# Reading the interface between a nanobody and a Knr4/Smi1-like protein

The target is a Knr4/Smi1-like domain-containing protein from Rhodobacterales, and the sequence here may be just one domain of it.

Target sequence: MFKDKDWHVQIGAAPTELDDLMAASGNSLPDDYLSFLSMSNGGEGPLSIDPLNLVLDDAAFVAETMRAGTFATFFPGLIVIGSNGAGEAIAFDFRRGEANGIVYFDVTNSDLSESIQPLAASFTELMSLVNPREA

The binder is a nanobody of 121 residues, numbered sequentially along the chain rather than by an antibody scheme.

Starting design: QVQLVESGGGLVQAGGSLRLSCAASGFTLEVWRMEWYRQAPGKEREGVAVIYVKGHGTRYADSVKGRFTISRDNAKNTVYLQMNSLKPEDTAVYYCNVRAEDVFGLGHSYWGQGTQVTVSA

Computed backbone of the complex, before any changes:
Amino acid sequence: MFKDKDWHVQIGAAPTELDDLMAASGNSLPDDYLSFLSMSNGGEGPLSIDPLNLVLDDAAFVAETMRAGTFATFFPGLIVIGSNGAGEAIAFDFRRGEANGIVYFDVTNSDLSESIQPLAASFTELMSLVNPREA
Amino acid sequence: QVQLVESGGGLVQAGGSLRLSCAASGFTLEVWRMEWYRQAPGKEREGVAVIYVKGHGTRYADSVKGRFTISRDNAKNTVYLQMNSLKPEDTAVYYCNVRAEDVFGLGHSYWGQGTQVTVSA
Repeated sequence: MFKDKDWHVQIGAAPTELDDLMAASGNSLPDDYLSFLSMSNGGEGPLSIDPLNLVLDDAAFVAETMRAGTFATFFPGLIVIGSNGAGEAIAFDFRRGEANGIVYFDVTNSDLSESIQPLAASFTELMSLVNPREA
Repeated sequence: QVQLVESGGGLVQAGGSLRLSCAASGFTLEVWRMEWYRQAPGKEREGVAVIYVKGHGTRYADSVKGRFTISRDNAKNTVYLQMNSLKPEDTAVYYCNVRAEDVFGLGHSYWGQGTQVTVSA
């Protein structure tokens, strides 16, 4: 699955870590994302389009940021699952009450209507944007 | 400047032991977890062991379970990898990786330069 991708694979999430994340998110997170975390609990790799890099957070980190409300006040309806490593967050978009793709945005810009950019229609599509591994 | 310095690598006969250390310094960010990775010639860098700073425990790659132990010295911001019953297939450059949270809540990833471990038959 990661054979042809420039992806730094992490040890997969334990079932208890995935259960904890599902509980923290109210079971709202897509199955393709959760399945990925079971194989690589986070990771990192370059993207072929902006924001050019994905540093994917592990299940425990996402669960804790959700419980703490880290992003809730200024970025309501966005579930941050990673960043580009340079100040832009990468998140599932739940602003309309259900999953509506993946976006990225500058965490220092409080004007969300200007900041939020579409990135992918699903987590599977997001991972397809990871650059191929070069020989 | 954030710095990760690995040490403890070397040449050892199969069945032997080594203890790797990774000293982390210069962090103003909140360290979330520390990891060891390895990369053998012609292979992808792969995760070996992970330890969380708070209460989430440790995880190991199947290939090293029961032989390797990750541990951490909280006071020194240092992570260790105790490698026992070493096999030639454990030969690789071993890298330390640290994940830390910035003031906005975003995760960051930092890599060391690596230390060579060579296990002779």

The site on the target includes an early loop around H8 and Q10, the acidic residues E44, D58 and E64, and a largely nonpolar patch around F71, A89 and V107. All three of the nanobody's CDR loops take part, along with some framework. Every structure and every effect on binding below comes from computation, not experiment. Each candidate is built on the current lead, initially the starting design, and compared with it.

1. The binder's H108, in CDR3, only brushes target G85. Would ordering H108Y give me a better binder? No, the prediction is an equivalent one. Tyrosine settles against G85, but that small gain in contact seems to count for little, and the edit is not kept.

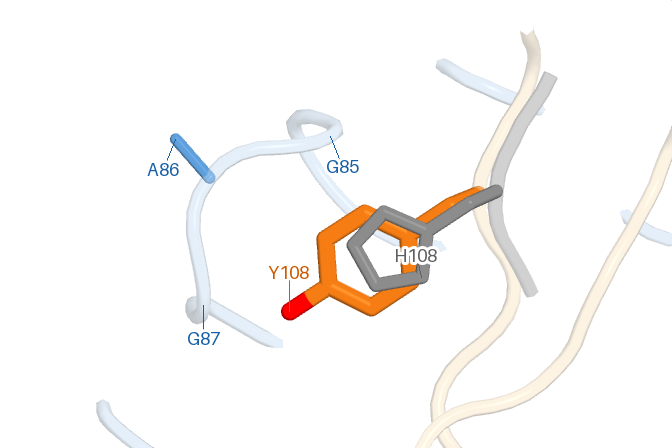
H108Y beside target G85, A86 and G87, with the old side chain gray, the new one orange and the target's residues blue. The close-ups each come from a single predicted structure, whose polar contacts are dashed; the discussion ignores those that don't recur across predictions.

2. Also in CDR3, the binder's L106 nestles among target F71, S83, G87, A89 and V107. Could L106F cost the binder some grip? Yes, the predicted grip loosens sharply. Phenylalanine keeps F71, A89 and V107 but loses S83 and G87, and the binder's R99 loses its salt bridge to target E44. A rigid ring probably fits this pocket poorly and shifts the loop.

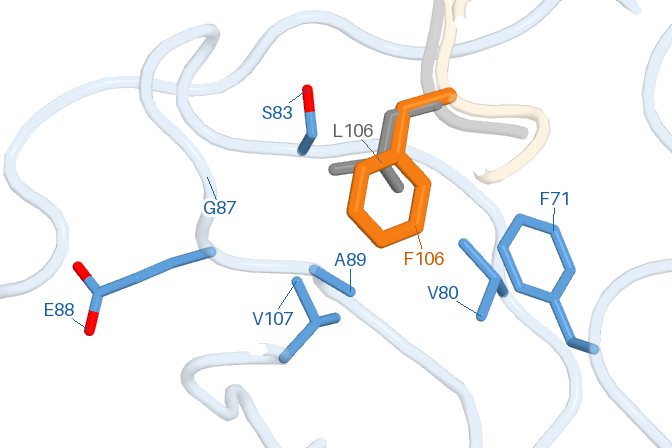
L106F among target F71, S83, G87, A89 and V107.

3. Next to the pocket-filling L106, the binder's G107 hydrogen-bonds through its backbone to target S83. What happens to binding if I introduce L106M and G107Y? Computed binding falls steeply. Methionine loses target F71 and G87, while tyrosine trades the S83 bond for contacts with target D57, D58 and F61. The new contacts apparently cannot replace the original fit, though either edit could be responsible.

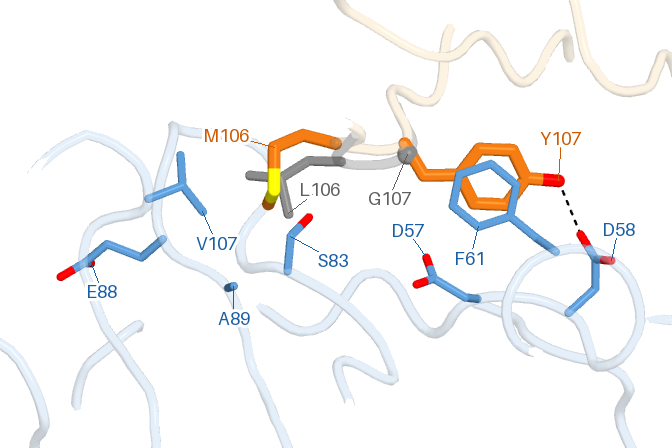
L106M and G107Y with target D57, D58, F61, S83, A89 and V107.

4. In CDR2, the binder's Y52 lies against target D58 and hydrogen-bonds to it and to N41, while G107 holds target S83. Tighter or looser after Y52M and G107W? Much looser, by prediction, and no reliable bound arrangement emerges. Methionine has no hydroxyl and tryptophan adds bulk where there was no side chain, so both are plausible causes.

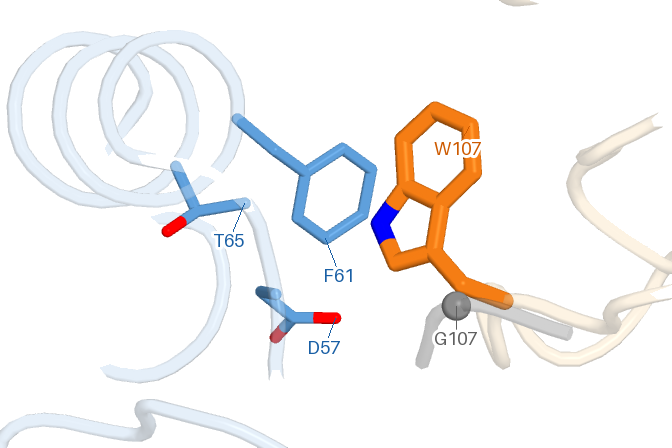
G107W near target D57, F61 and T65, with the variant laid onto the earlier design's pose.

5. The binder's framework G47 grazes target V9 and I11. Its R99, in CDR3, forms a salt bridge with target E44 and hydrogen-bonds to the backbone of G43 and L56. How do G47N and R99I alter recognition? It is predicted to worsen greatly, leaving the binder's position uncertain. Isoleucine cannot supply arginine's polar bonds, and asparagine may crowd a close approach.

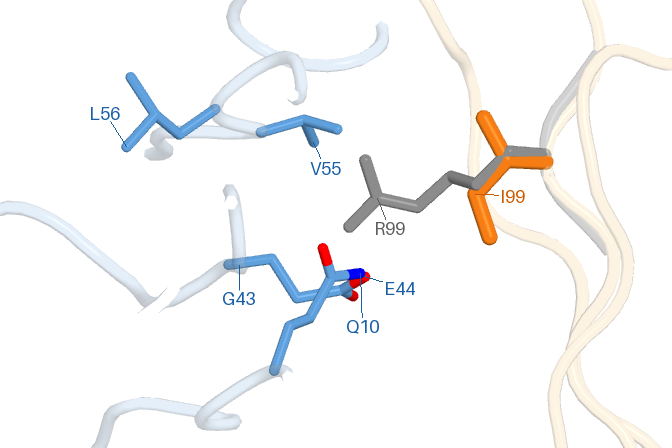
R99I near target G43, E44, V55 and L56, with the variant laid onto the earlier design's pose.

6. Back at the pocket, the binder's L106 sits between target F71, A89 and V107. Would L106Y buy me a better binder? No, a far worse one is predicted, with no dependable placement on the target. Together with the phenylalanine result, this suggests that the pocket does not readily take an aromatic ring.

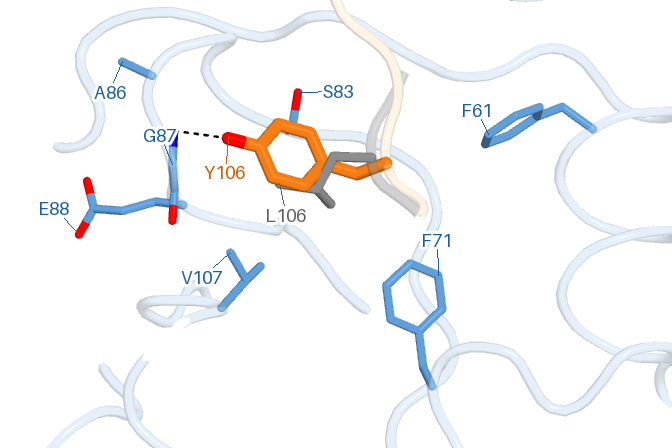
L106Y with target F71, S83, G87 and V107.

7. The binder's L106 supplies nonpolar packing, and G107 the backbone bond to target S83. Could L106K and G107N weaken the grip? Yes, the modelled grip is far weaker and the pose is unresolved. Burying a charge in a greasy pocket is usually costly, although replacing the flexible glycine may hurt too.

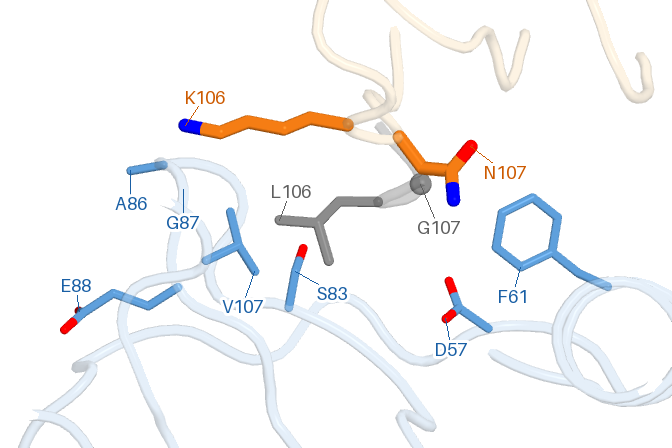
L106K and G107N near target D57, F61, S83 and V107, with the variant laid onto the earlier design's pose.

8. The binder's R99 pairs with target E44, while L106 fills the pocket by target V107. Suppose I introduce R99T and L106Y: what happens to binding? It is expected to drop heavily, and no convincing complex forms in the model. L106Y does that alone, so we learn little about threonine.

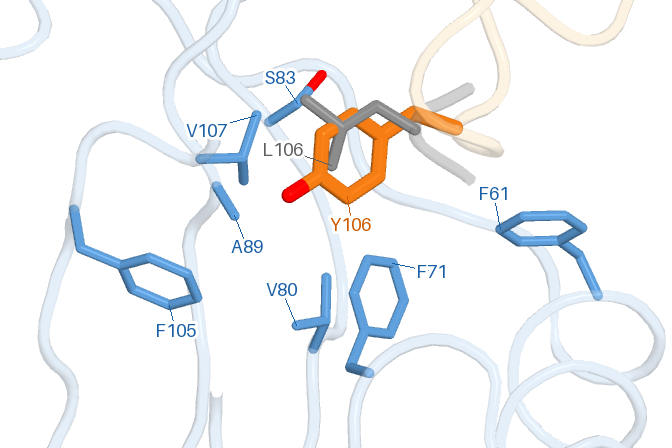
L106Y with target F61, F71, S83, A89 and V107.

9. The binder's Y52 offers its ring to target D58 and hydrogen bonds to N41 and D58. Tighter or looser with Y52S? Far looser, says the prediction. Serine makes no lasting contact, the binder's R33 and E35 lose their bonds to target Q10, and its H56 leaves target A60. A hydroxyl on so short a side chain probably cannot reach, and the neighbouring contacts seem to depend on tyrosine's support.

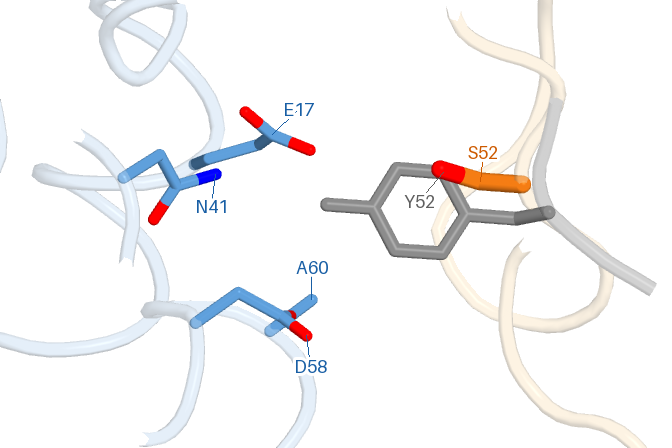
Y52S with target E17, N41, D58 and A60.

10. The binder's F104, in CDR3, rests on target V107 and T108. How does F104I change recognition? Predicted recognition is essentially unchanged. Isoleucine keeps V107 and gives up T108, suggesting that a smaller nonpolar group is enough here. The current lead keeps its phenylalanine.

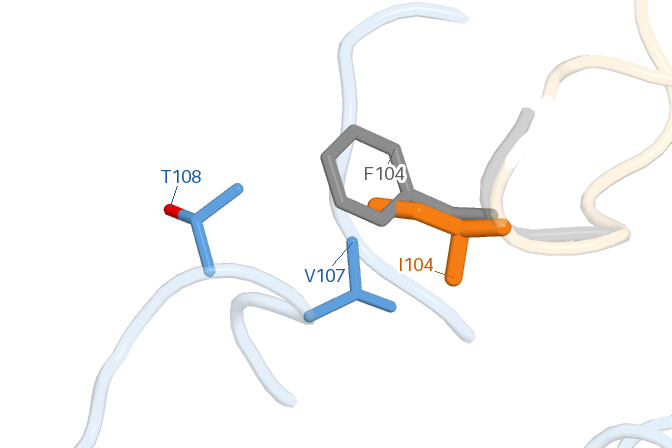
F104I beside target V107 and T108.

11. The binder's Y52 hydrogen-bonds to target N41 and D58, and its CDR3 residue S109 to target E44. Would ordering Y52F with S109F get me a better binder? No, the computed result is much worse, with no trustworthy pose. Each edit removes a hydroxyl that serves an acidic partner, and their effects cannot be separated.

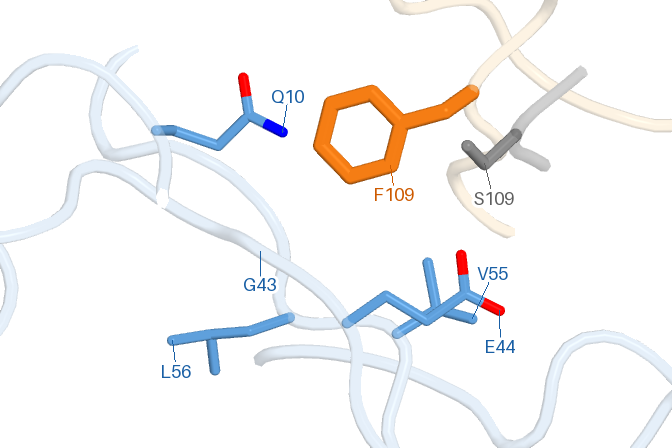
S109F with target Q10, G43, E44, V55 and L56.

12. The binder's R99 bonds to target G43, E44 and L56, while G105 in CDR3 skims target F61, T65, T70 and F71. Could R99A and G105P cost some grip? Yes, the predicted loss is large, and the binder finds no clear seat. Alanine removes the positive charge, and proline may force an unsuitable bend in the loop.

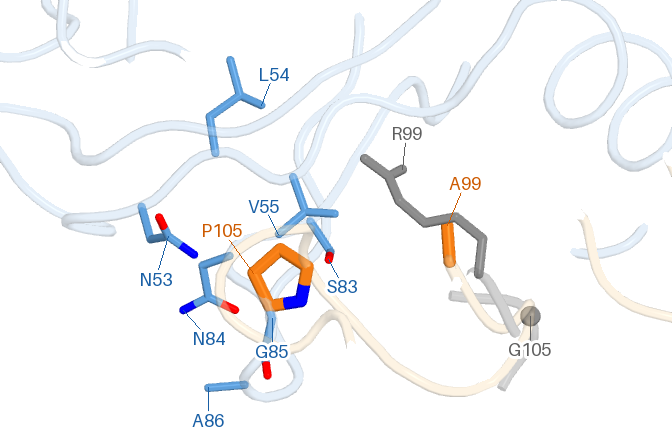
R99A and G105P near target V55, S83, G85 and A86, with the variant laid onto the earlier design's pose.

13. The binder's E101, in CDR3, leans on target F61. What happens to binding if I introduce E101R? Predicted binding increases, and this becomes the current lead. Arginine keeps F61 and adds a salt bridge to target E64, so reversing the charge likely turns an unfavourable neighbour into a partner. Elsewhere, the binder's G47 gains a backbone bond to target V9, while its R99 salt bridge and W111 packing with target E44 are lost.

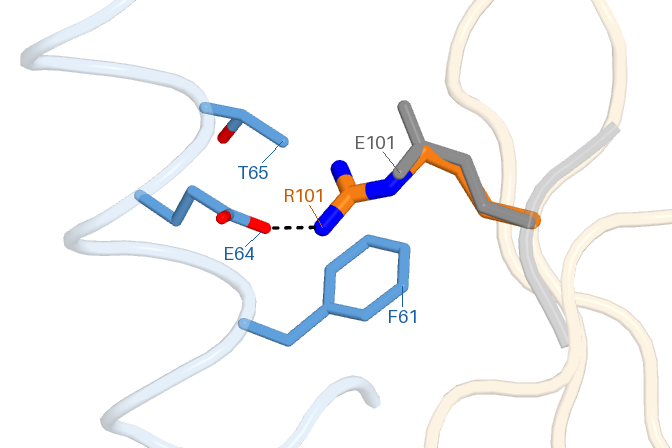
E101R with target F61, E64 and T65.

14. With R101 in place, the binder's L106 still occupies the pocket and S109 bonds to target E44. Tighter or looser after L106P and S109D? The model says far looser, and cannot place the binder with confidence. Proline constrains the backbone and aspartate puts a negative charge beside a glutamate, so either could do the damage.

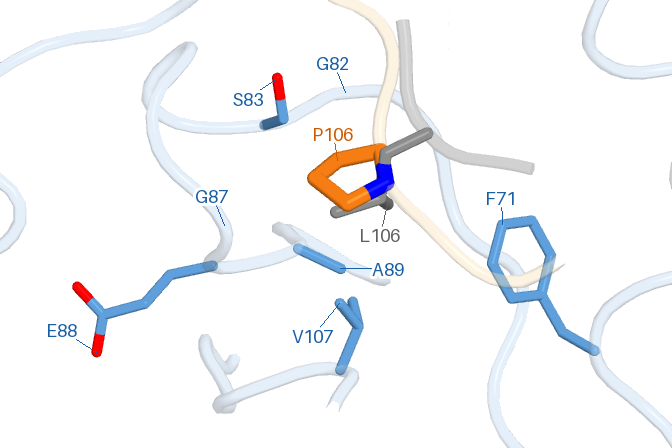
L106P with target F71, S83, G87, A89 and V107.

15. The binder's R99 now bonds to the backbone of target G43 and L56, and L106 remains in its pocket. How do R99K and L106G alter recognition? It worsens greatly in the prediction. Lysine lies against target V55, while glycine hardly reaches target G87 and V107. A new backbone bond from the binder's G107 to target G87 does not rescue it. The emptied pocket is the likelier cause, though neither edit is tested alone.

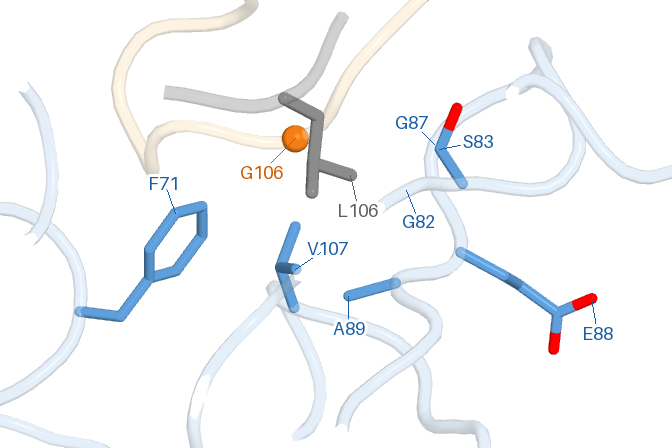
L106G with target F71, S83, G87, A89 and V107.

16. The binder's F104 covers target V107 and T108, next to the pocket holding L106. Would F104L with L106D give me a better binder? No, a much poorer one is predicted. Both new side chains touch only target V107. Since position 104 tolerates isoleucine, the charged aspartate in a nonpolar pocket is the stronger suspect.

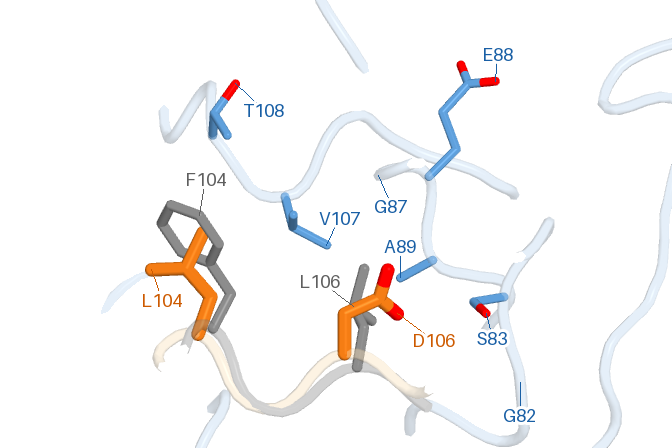
F104L and L106D with target S83, A89, V107 and T108.

17. The binder's R99 holds the backbone of target G43 and L56, and H108 lightly touches target G85. Could R99K and H108Y cost some grip? No, the predicted grip tightens, and both edits join R101 in the current lead. Lysine restores the salt bridge to target E44 and meets V55, while tyrosine lies across target G85 and A86. The binder's H56 also gains a bond to target E64, and L106 exchanges target F71 for E88. H108Y alone made little difference on the starting design, so the gain may come from lysine or from the combination.

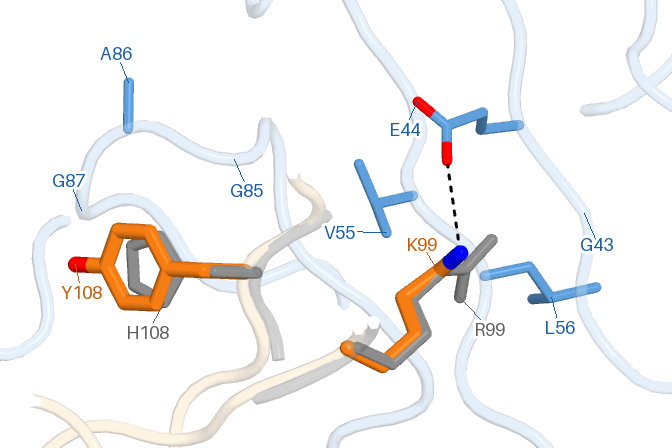
R99K and H108Y with target E44, V55, G85 and A86.

18. In CDR2, the binder's V50 just reaches target Q10 and I11, while Y52 rests on and hydrogen-bonds to target D58. If I introduce V50S and Y52F, what happens to binding? Computed binding decreases sharply, with no settled pose, and the current lead stands. Losing the tyrosine hydroxyl is a plausible reason, but serine may also weaken local packing.

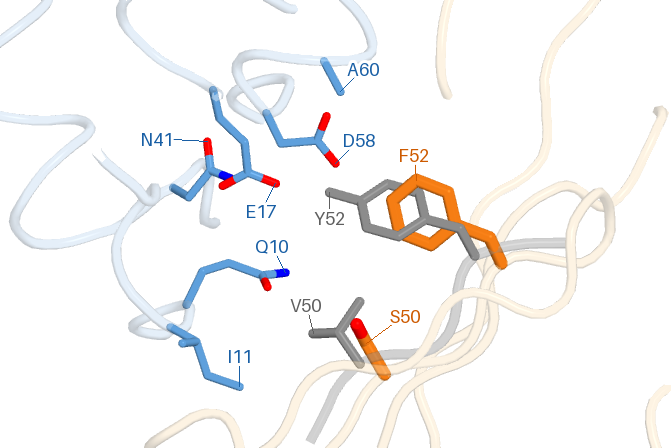
V50S and Y52F with target Q10, I11, N41 and D58.

The best design overall is candidate 17, carrying R99K, E101R and H108Y. It is predicted to bind far better than the starting design, with a confidently modelled interface.

Final design: QVQLVESGGGLVQAGGSLRLSCAASGFTLEVWRMEWYRQAPGKEREGVAVIYVKGHGTRYADSVKGRFTISRDNAKNTVYLQMNSLKPEDTAVYYCNVKARDVFGLGYSYWGQGTQVTVSA

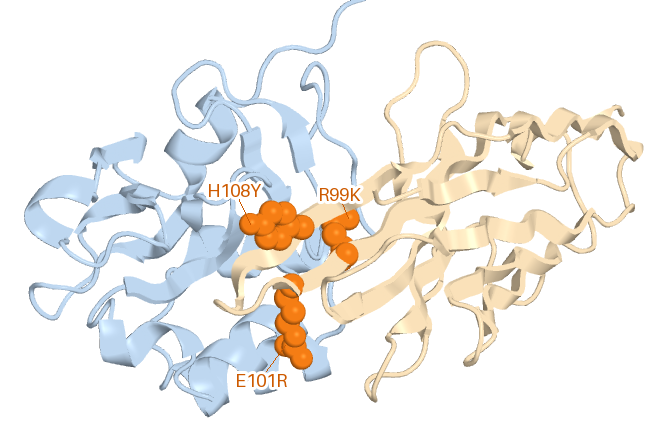
The whole final complex, with the target pale blue, the binder pale orange and the side chains that differ from the start as orange spheres.

So what does this target want? The predictions favor positive charge facing its acids: binder R101 against target E64, and binder K99 against target E44. They favor leucine at binder position 106, in the pocket by target A89 and V107, and tyrosine at 52, reaching target D58. Aromatic replacements at 106 and serine at 52 are each predicted to be very costly on their own.

The binder's W32 and R33 at target D58, E35 and Y37 at target Q10, and W111 at target H8 and E44 also carry the modelled interface, though none is edited here. Binder position 104 accepts phenylalanine or isoleucine, and 108 histidine or tyrosine. On the weaker evidence of paired edits, the predictions favor keeping the binder's glycines at 47, 105 and 107 and its serine at 109, and avoiding an uncharged residue at 99 or a charge, proline or glycine at 106.